The starting design is a 124-residue nanobody against a DUF448 domain-containing protein from the Terrabacteria group. Its CDR3 lies along a strand of the target, while CDR1 and CDR2 rest on a neighbouring helix. All structures and changes in binding come from computation rather than measurement.

Target sequence: MDEQKIIRKCTACSKELSRDKLIKITVNNQKEVEIMPDSKFFGRSAYICKDIDCIEKAFKKGRIFKILKIKQDETLKEKIRAVLEN

Starting nanobody: QVQLVESVGGLVQPGDSLRLSCAASGPGFRLLNLAWFRQVPGKEREFVSHIDVLDTTNYADSVEGRFTISRDSAKRTVYLQMNTLAPEDTAAYYCAATGRIIYNVDRVGGYQSWGQGTLVTVSS

Numbering is sequential along each chain, with no antibody scheme, and target residues are always labelled as such. In CDR3, I101 pairs backbone to backbone with target V33, R100 forms salt bridges with target E32 and E34, and R107 also bridges to target E32. L31, V53 and L54 cover the target's E74 to K79 stretch. Each design is built on and compared with the template, the best sequence up to that point.

The first design combines V53I and R107D. V53 packs against target T75, and R107 pairs with target E32. The predicted result looks like a wash, and the template stays. I53 extends to target E78 and K79, while D107 has no steady contact. Added packing may offset the lost salt bridge.

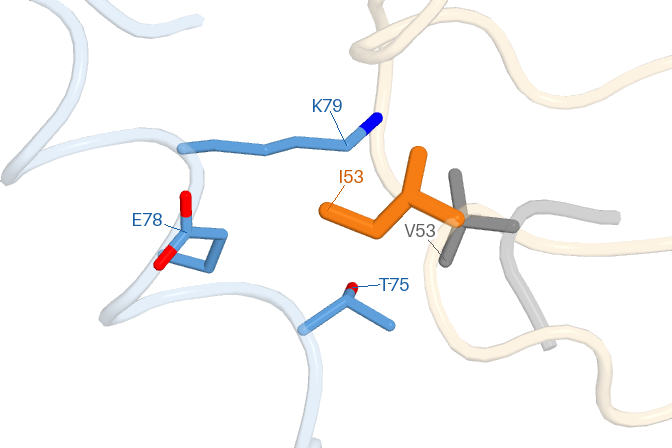
V53I beside target T75, E78 and K79, with the old side chain gray, the new one orange and target residues blue. In every panel, a dashed line is a polar contact in that particular model; a bond that most other predictions lack is treated as absent in the text.

The next pair is L54N and Y103L. L54 rests on target E74 and T75, and Y103 on target K31. When both are introduced, predicted binding is greatly weakened, and neither is kept. The variant has no reliable placement on the target, so the contacts cannot explain the loss.

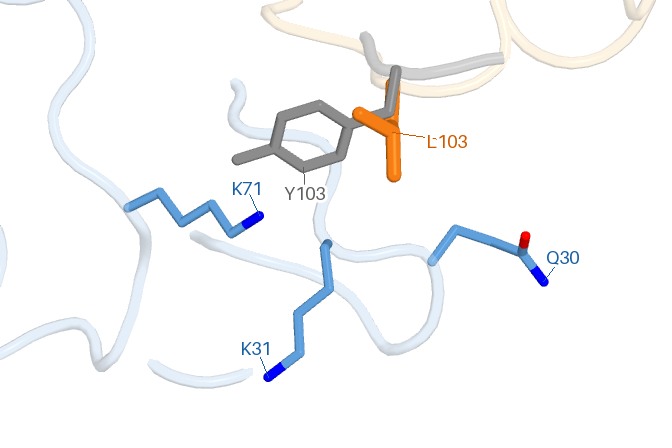
Y103L, laid onto the template's pose, with target Q30, K31 and K71.

L31M is paired with G110S. L31 packs against target E78 and K79, and G110 only grazes target E32. Predicted affinity goes down, and the pair is dropped. M31 packs against target I35 instead, and S110 remains peripheral. The salt bridge from R107 also disappears, which may contribute.

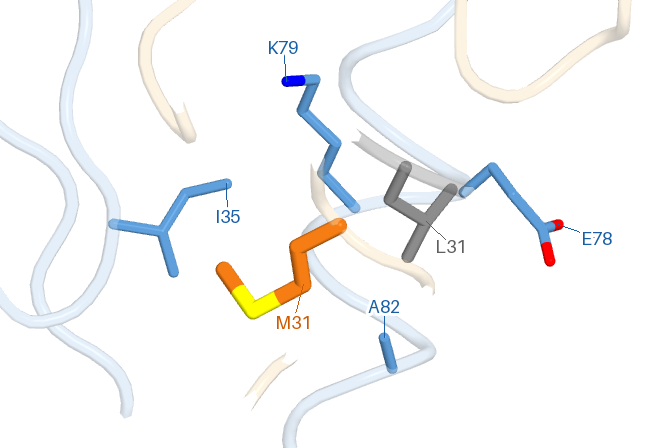
L31M with target I35, E78, K79 and A82.

I102P and Q112E alter a packing contact with target E32 and a hydrogen bond to target E34, respectively. Relative to the template, predicted binding is about the same, and neither is adopted. P102 loses steady contact, E112 puts a like charge near target E34, and R107 loses its salt bridge. New contacts from N33 and D52 to target K79 and T75 may compensate.

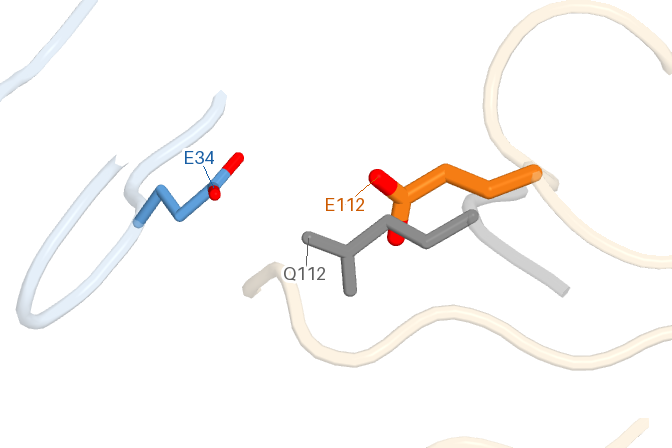
Q112E next to target E34.

Y103F and G110A act on the ring against target K31 and the glycine at the fringe of target E32. This looks like an improvement in the prediction, and the design becomes the template. F103 keeps its contact and adds target I70, K71 and D73, while A110 stays marginal. Without its hydroxyl, the ring plausibly settles better among these side chains, though neither replacement is tested alone. Elsewhere, L31 shifts its packing to target A82, and N33 hydrogen-bonds to target K79.

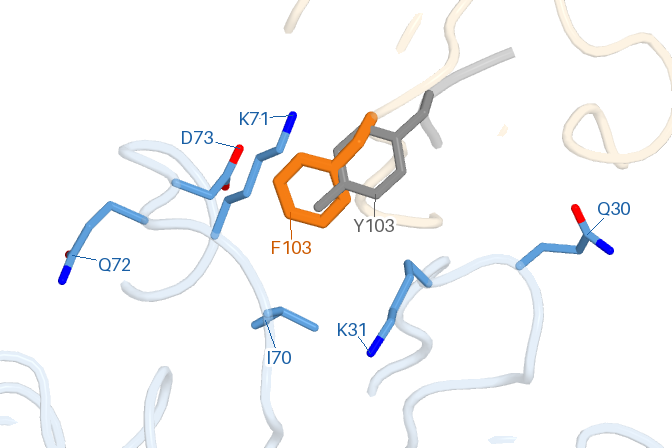
Y103F among target Q30, K31, I70, K71, Q72 and D73.

R30S and R107K replace two arginines. In this template R30 bridges to target E78 and E85, while R107 bridges to target E32 and touches target Q30. With both introduced, modelled binding is much weaker, and the template stands. Neither new residue holds a steady contact, and I102 leaves target E32. Losing salt bridges at two separate sites is a likely cause.

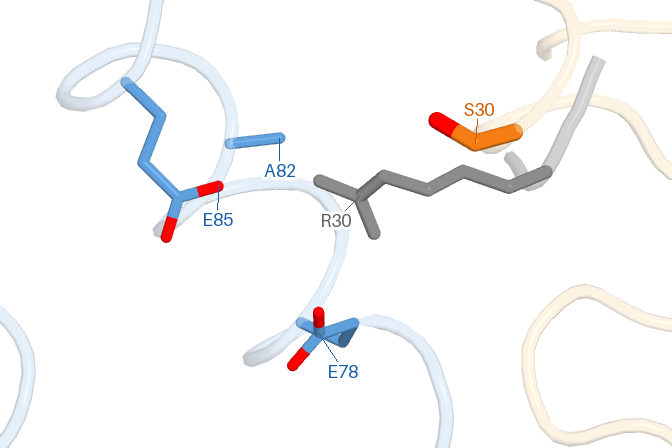
R30S with target E78, A82 and E85.

R107T and Q112R change the residues that bond to target E32 and E34. Predicted affinity drops sharply, and both are discarded. T107 has no steady partner, R112 bridges to target E34 and D38, and the pose shifts. CDR1 loses its bonds to target E78 and K79, which may outweigh the new charge pairs.

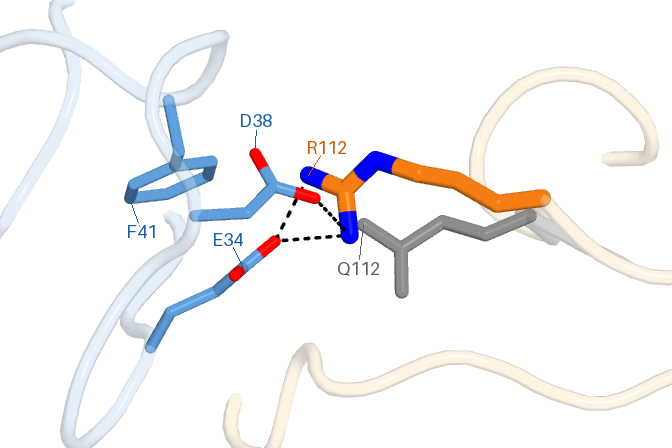
Q112R with target E34, D38 and F41, the old binder laid onto the new pose.

N33D is combined with V53I. N33 hydrogen-bonds to target K79, and V53 now packs against target T75 and K79. Compared with the template, predicted binding improves, and both are carried forward. D33 turns the hydrogen bond into a salt bridge, and I53 adds target E78. The pair appears to suit both parts of the lysine, its charged tip and its hydrocarbon stem.

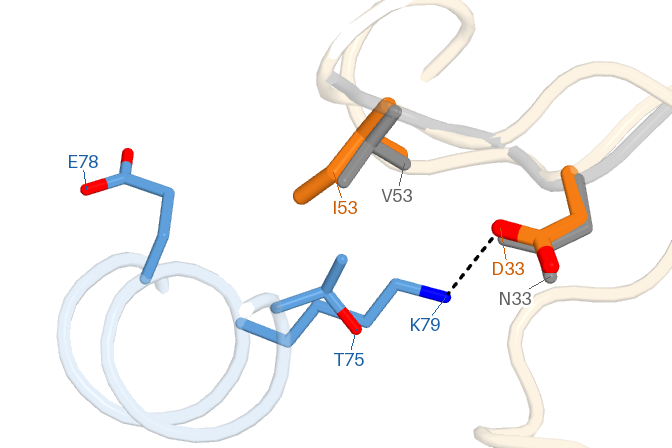
V53I and N33D with target T75, E78 and K79.

I53V and G99I come next. I53 covers target T75, E78 and K79, and the G99 backbone hydrogen-bonds to target K79. The prediction looks like a large step backward, so the template is retained. V53 gives up target E78, while I99 keeps the backbone bond and adds nothing. Reduced packing and a bulky residue in place of flexible glycine could both contribute.

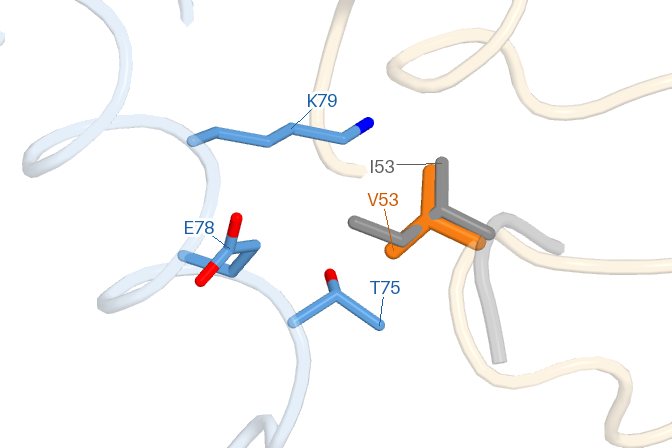
I53V with target T75, E78 and K79.

A110Y and Q112R replace the alanine that brushes target E32 and the glutamine bonded to target E34. Once they are introduced, predicted binding is weakened, and neither is kept. Y110 packs against target E32 and bonds to the backbone of target Q30, but R112 finds no steady partner. R100 and I102 also lose contacts, suggesting that the larger side chains disturb CDR3.

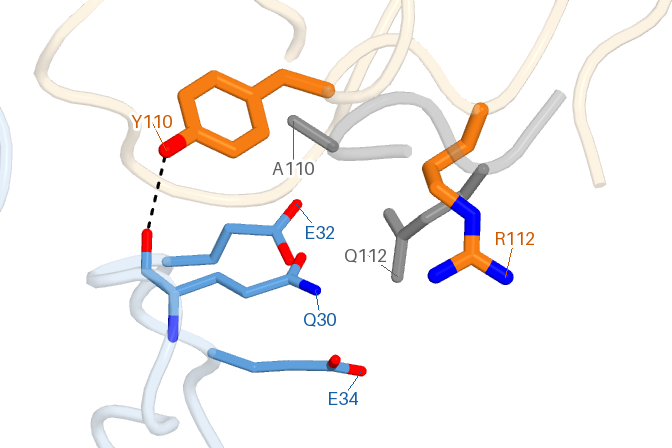
A110Y and Q112R with target Q30, E32 and E34.

D33N and F103I change the salt bridge to target K79 and the ring against target K31, I70, K71 and D73. Predicted affinity falls steeply, and the pair is rejected. N33 makes no steady contact, and I103 touches only target E32. Isoleucine probably cannot span the surface that the ring covers, but its effect is not separable from the lost charge.

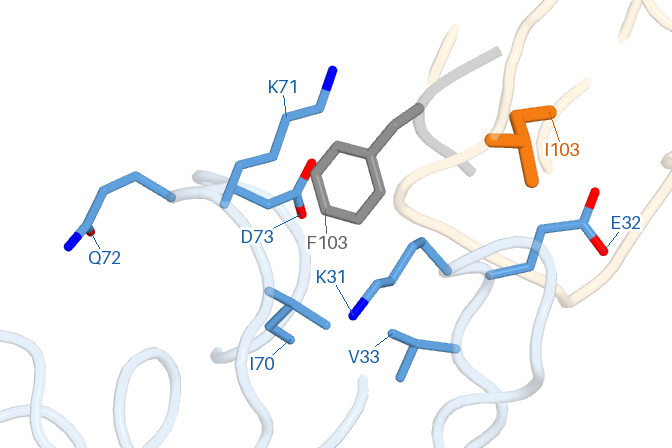
F103I with target K31, E32, V33 and I70 to D73.

R30N and G99T affect the salt bridges to target E78 and E85 and the backbone bond to target K79. Against the template, predicted binding is essentially unchanged, and neither is adopted. N30 has no steady contact, while T99 keeps the backbone bond. The R30 bridges thus seem dispensable here, perhaps because they are exposed to water. This points toward R107K in the earlier loss with R30S, without proving it.

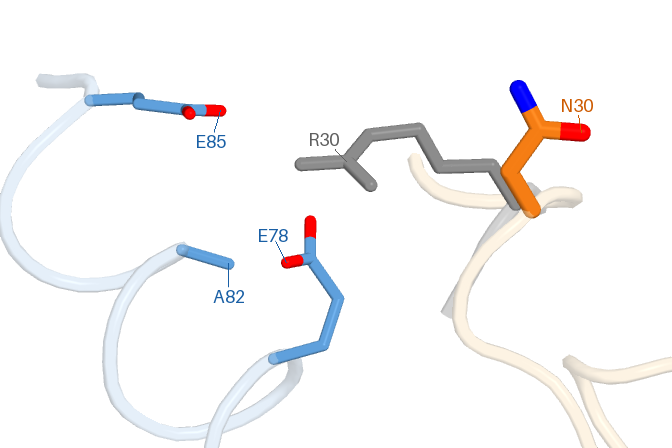
R30N with target E78, A82 and E85.

L54S and G99N replace the leucine on target E74 and T75 and the glycine bonded to target K79. The computed outcome looks like a step backward, and the template stays. S54 only skims target T75, and N99 preserves the backbone bond. Lost nonpolar cover is a plausible cause, consistent with the earlier design carrying L54N.

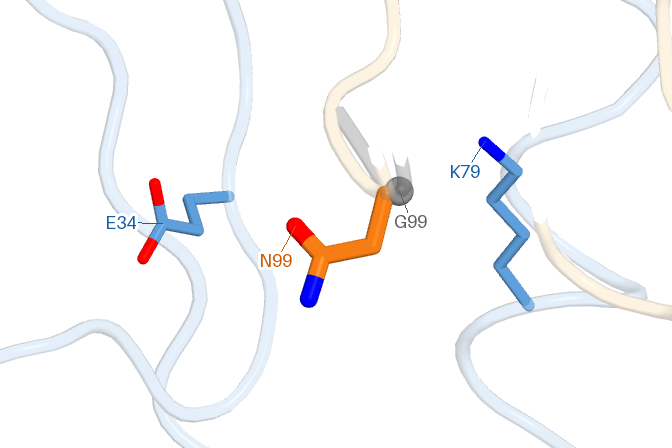
G99N with target E34 and K79.

G99R is paired with R100K. G99 bonds to target K79, while R100 bridges to target E32 and E34 and packs against target V33, E34 and F41. When the pair is introduced, predicted binding weakens, and it is dropped. R99 keeps only the backbone bond, and K100 bridges to target E32 alone. Lysine's single amine seems less able than arginine's broad guanidinium group to serve two carboxylates.

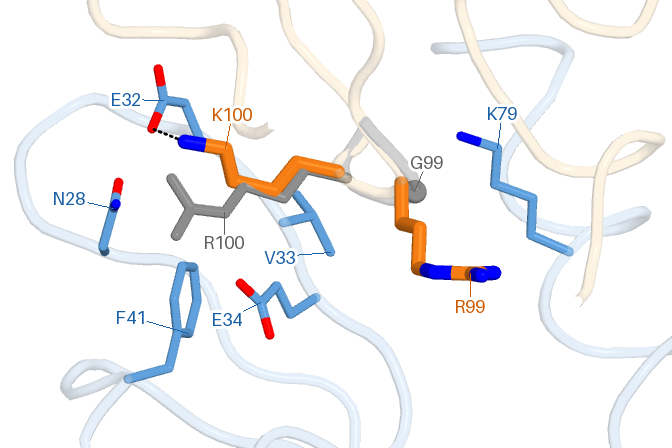
R100K and G99R with target N28, E32, V33, E34, F41 and K79.

I101V is tested with A110S. I101 pairs with the backbone of target V33 and packs against target V33, D73, L76 and K79, while A110 is marginal to target E32. Predicted affinity stays about the same, as does the template. V101 keeps all these contacts and S110 stays marginal, though I102 leaves target E32. Valine appears large enough for the site.

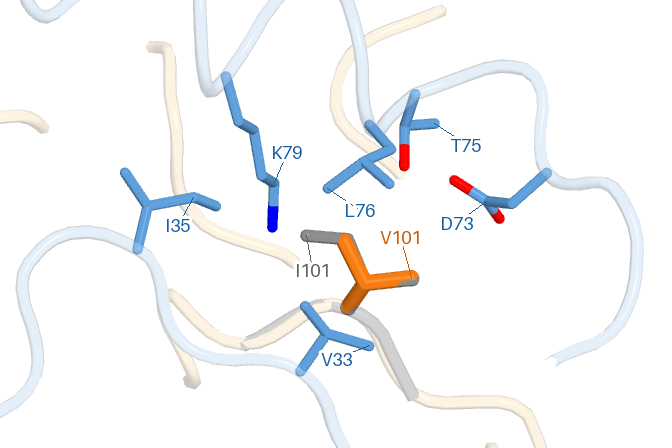
I101V with target V33, I35, D73, T75, L76 and K79.

G99S accompanies I101V in the next design, changing the backbone partners of target K79 and V33. Relative to the template, computed binding improves, and this design takes its place. Both positions keep their contacts, and L31 loses a backbone bond to target K79, so the contacts do not explain the gain. Serine may steady the loop, but neither replacement is isolated.

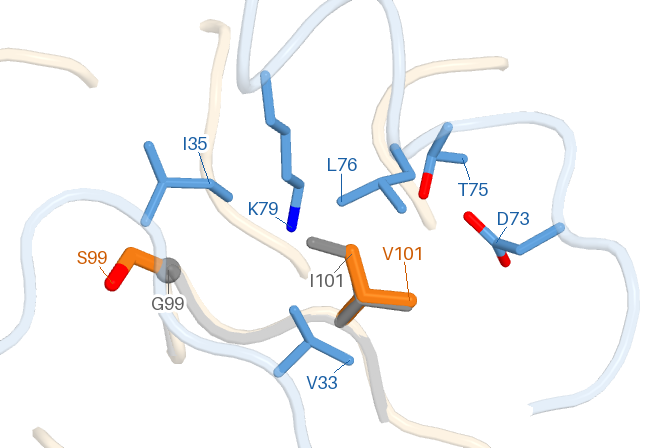
I101V and G99S with target V33, I35, D73, T75, L76 and K79.

D52I and R100K change the aspartate resting on target T75 and the arginine bridging target E32 and E34. In the prediction this looks like a setback, and neither is kept. I52 adds packing against target E74, but K100 again lacks the bridge to target E34. That recurring loss is the likelier cause.

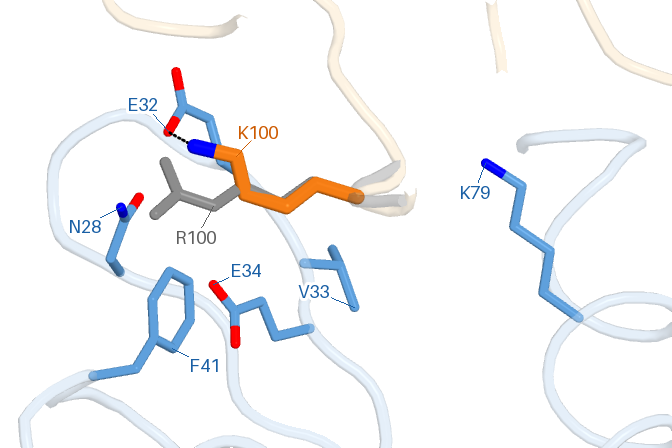
R100K with target N28, E32, V33, E34, F41 and K79.

L31I and S99G replace the leucine on target A82 and the serine whose backbone bonds to target K79. With both in place, predicted binding is left essentially unchanged, and the template holds. I31 keeps target A82 and adds packing and a backbone bond to target K79, while G99 retains its bond. Either serine matters little, or I31 makes up for its removal.

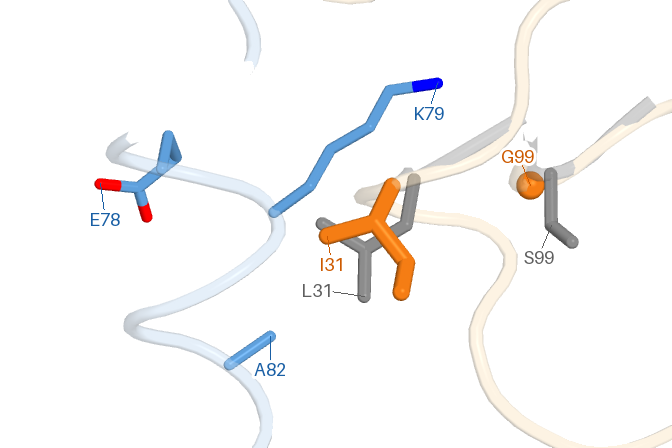
L31I and S99G with target E78, K79 and A82.

The best design overall is the template formed with G99S and I101V, which also carries N33D, V53I, Y103F and G110A. Its interface is modelled with confidence, and it is predicted to bind far better than the starting nanobody.

Final nanobody: QVQLVESVGGLVQPGDSLRLSCAASGPGFRLLDLAWFRQVPGKEREFVSHIDILDTTNYADSVEGRFTISRDSAKRTVYLQMNTLAPEDTAAYYCAATSRVIFNVDRVGAYQSWGQGTLVTVSS

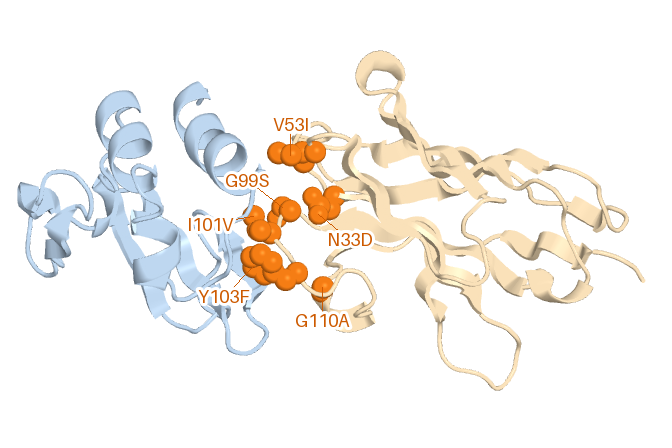
The final complex, with the target pale blue, the binder pale orange and side chains that differ from the start as orange spheres.

Because replacements come in pairs, the preferences at single positions are inferences. Along the target strand, the predictions favor arginine at binder position 100 to bridge target E32 and E34, and valine or isoleucine at 101 to pair with target V33 and pack toward target L76. They favor phenylalanine at 103, against target K31, I70, K71 and D73. Arginine at 107 is the safer choice opposite target E32, although some designs lose that bridge at no net predicted cost.

On the helix, the predictions favor aspartate at 33 for target K79, with isoleucine at 53 and leucine at 54 covering target E74, T75, E78 and K79. Position 99 binds through its backbone and does best with serine, glycine or threonine, and 110 with a small residue. The replacements to avoid, on these predictions, are lysine at 100, leucine or isoleucine at 103, small polar residues at 54, isoleucine, asparagine or arginine at 99, and arginine at 112.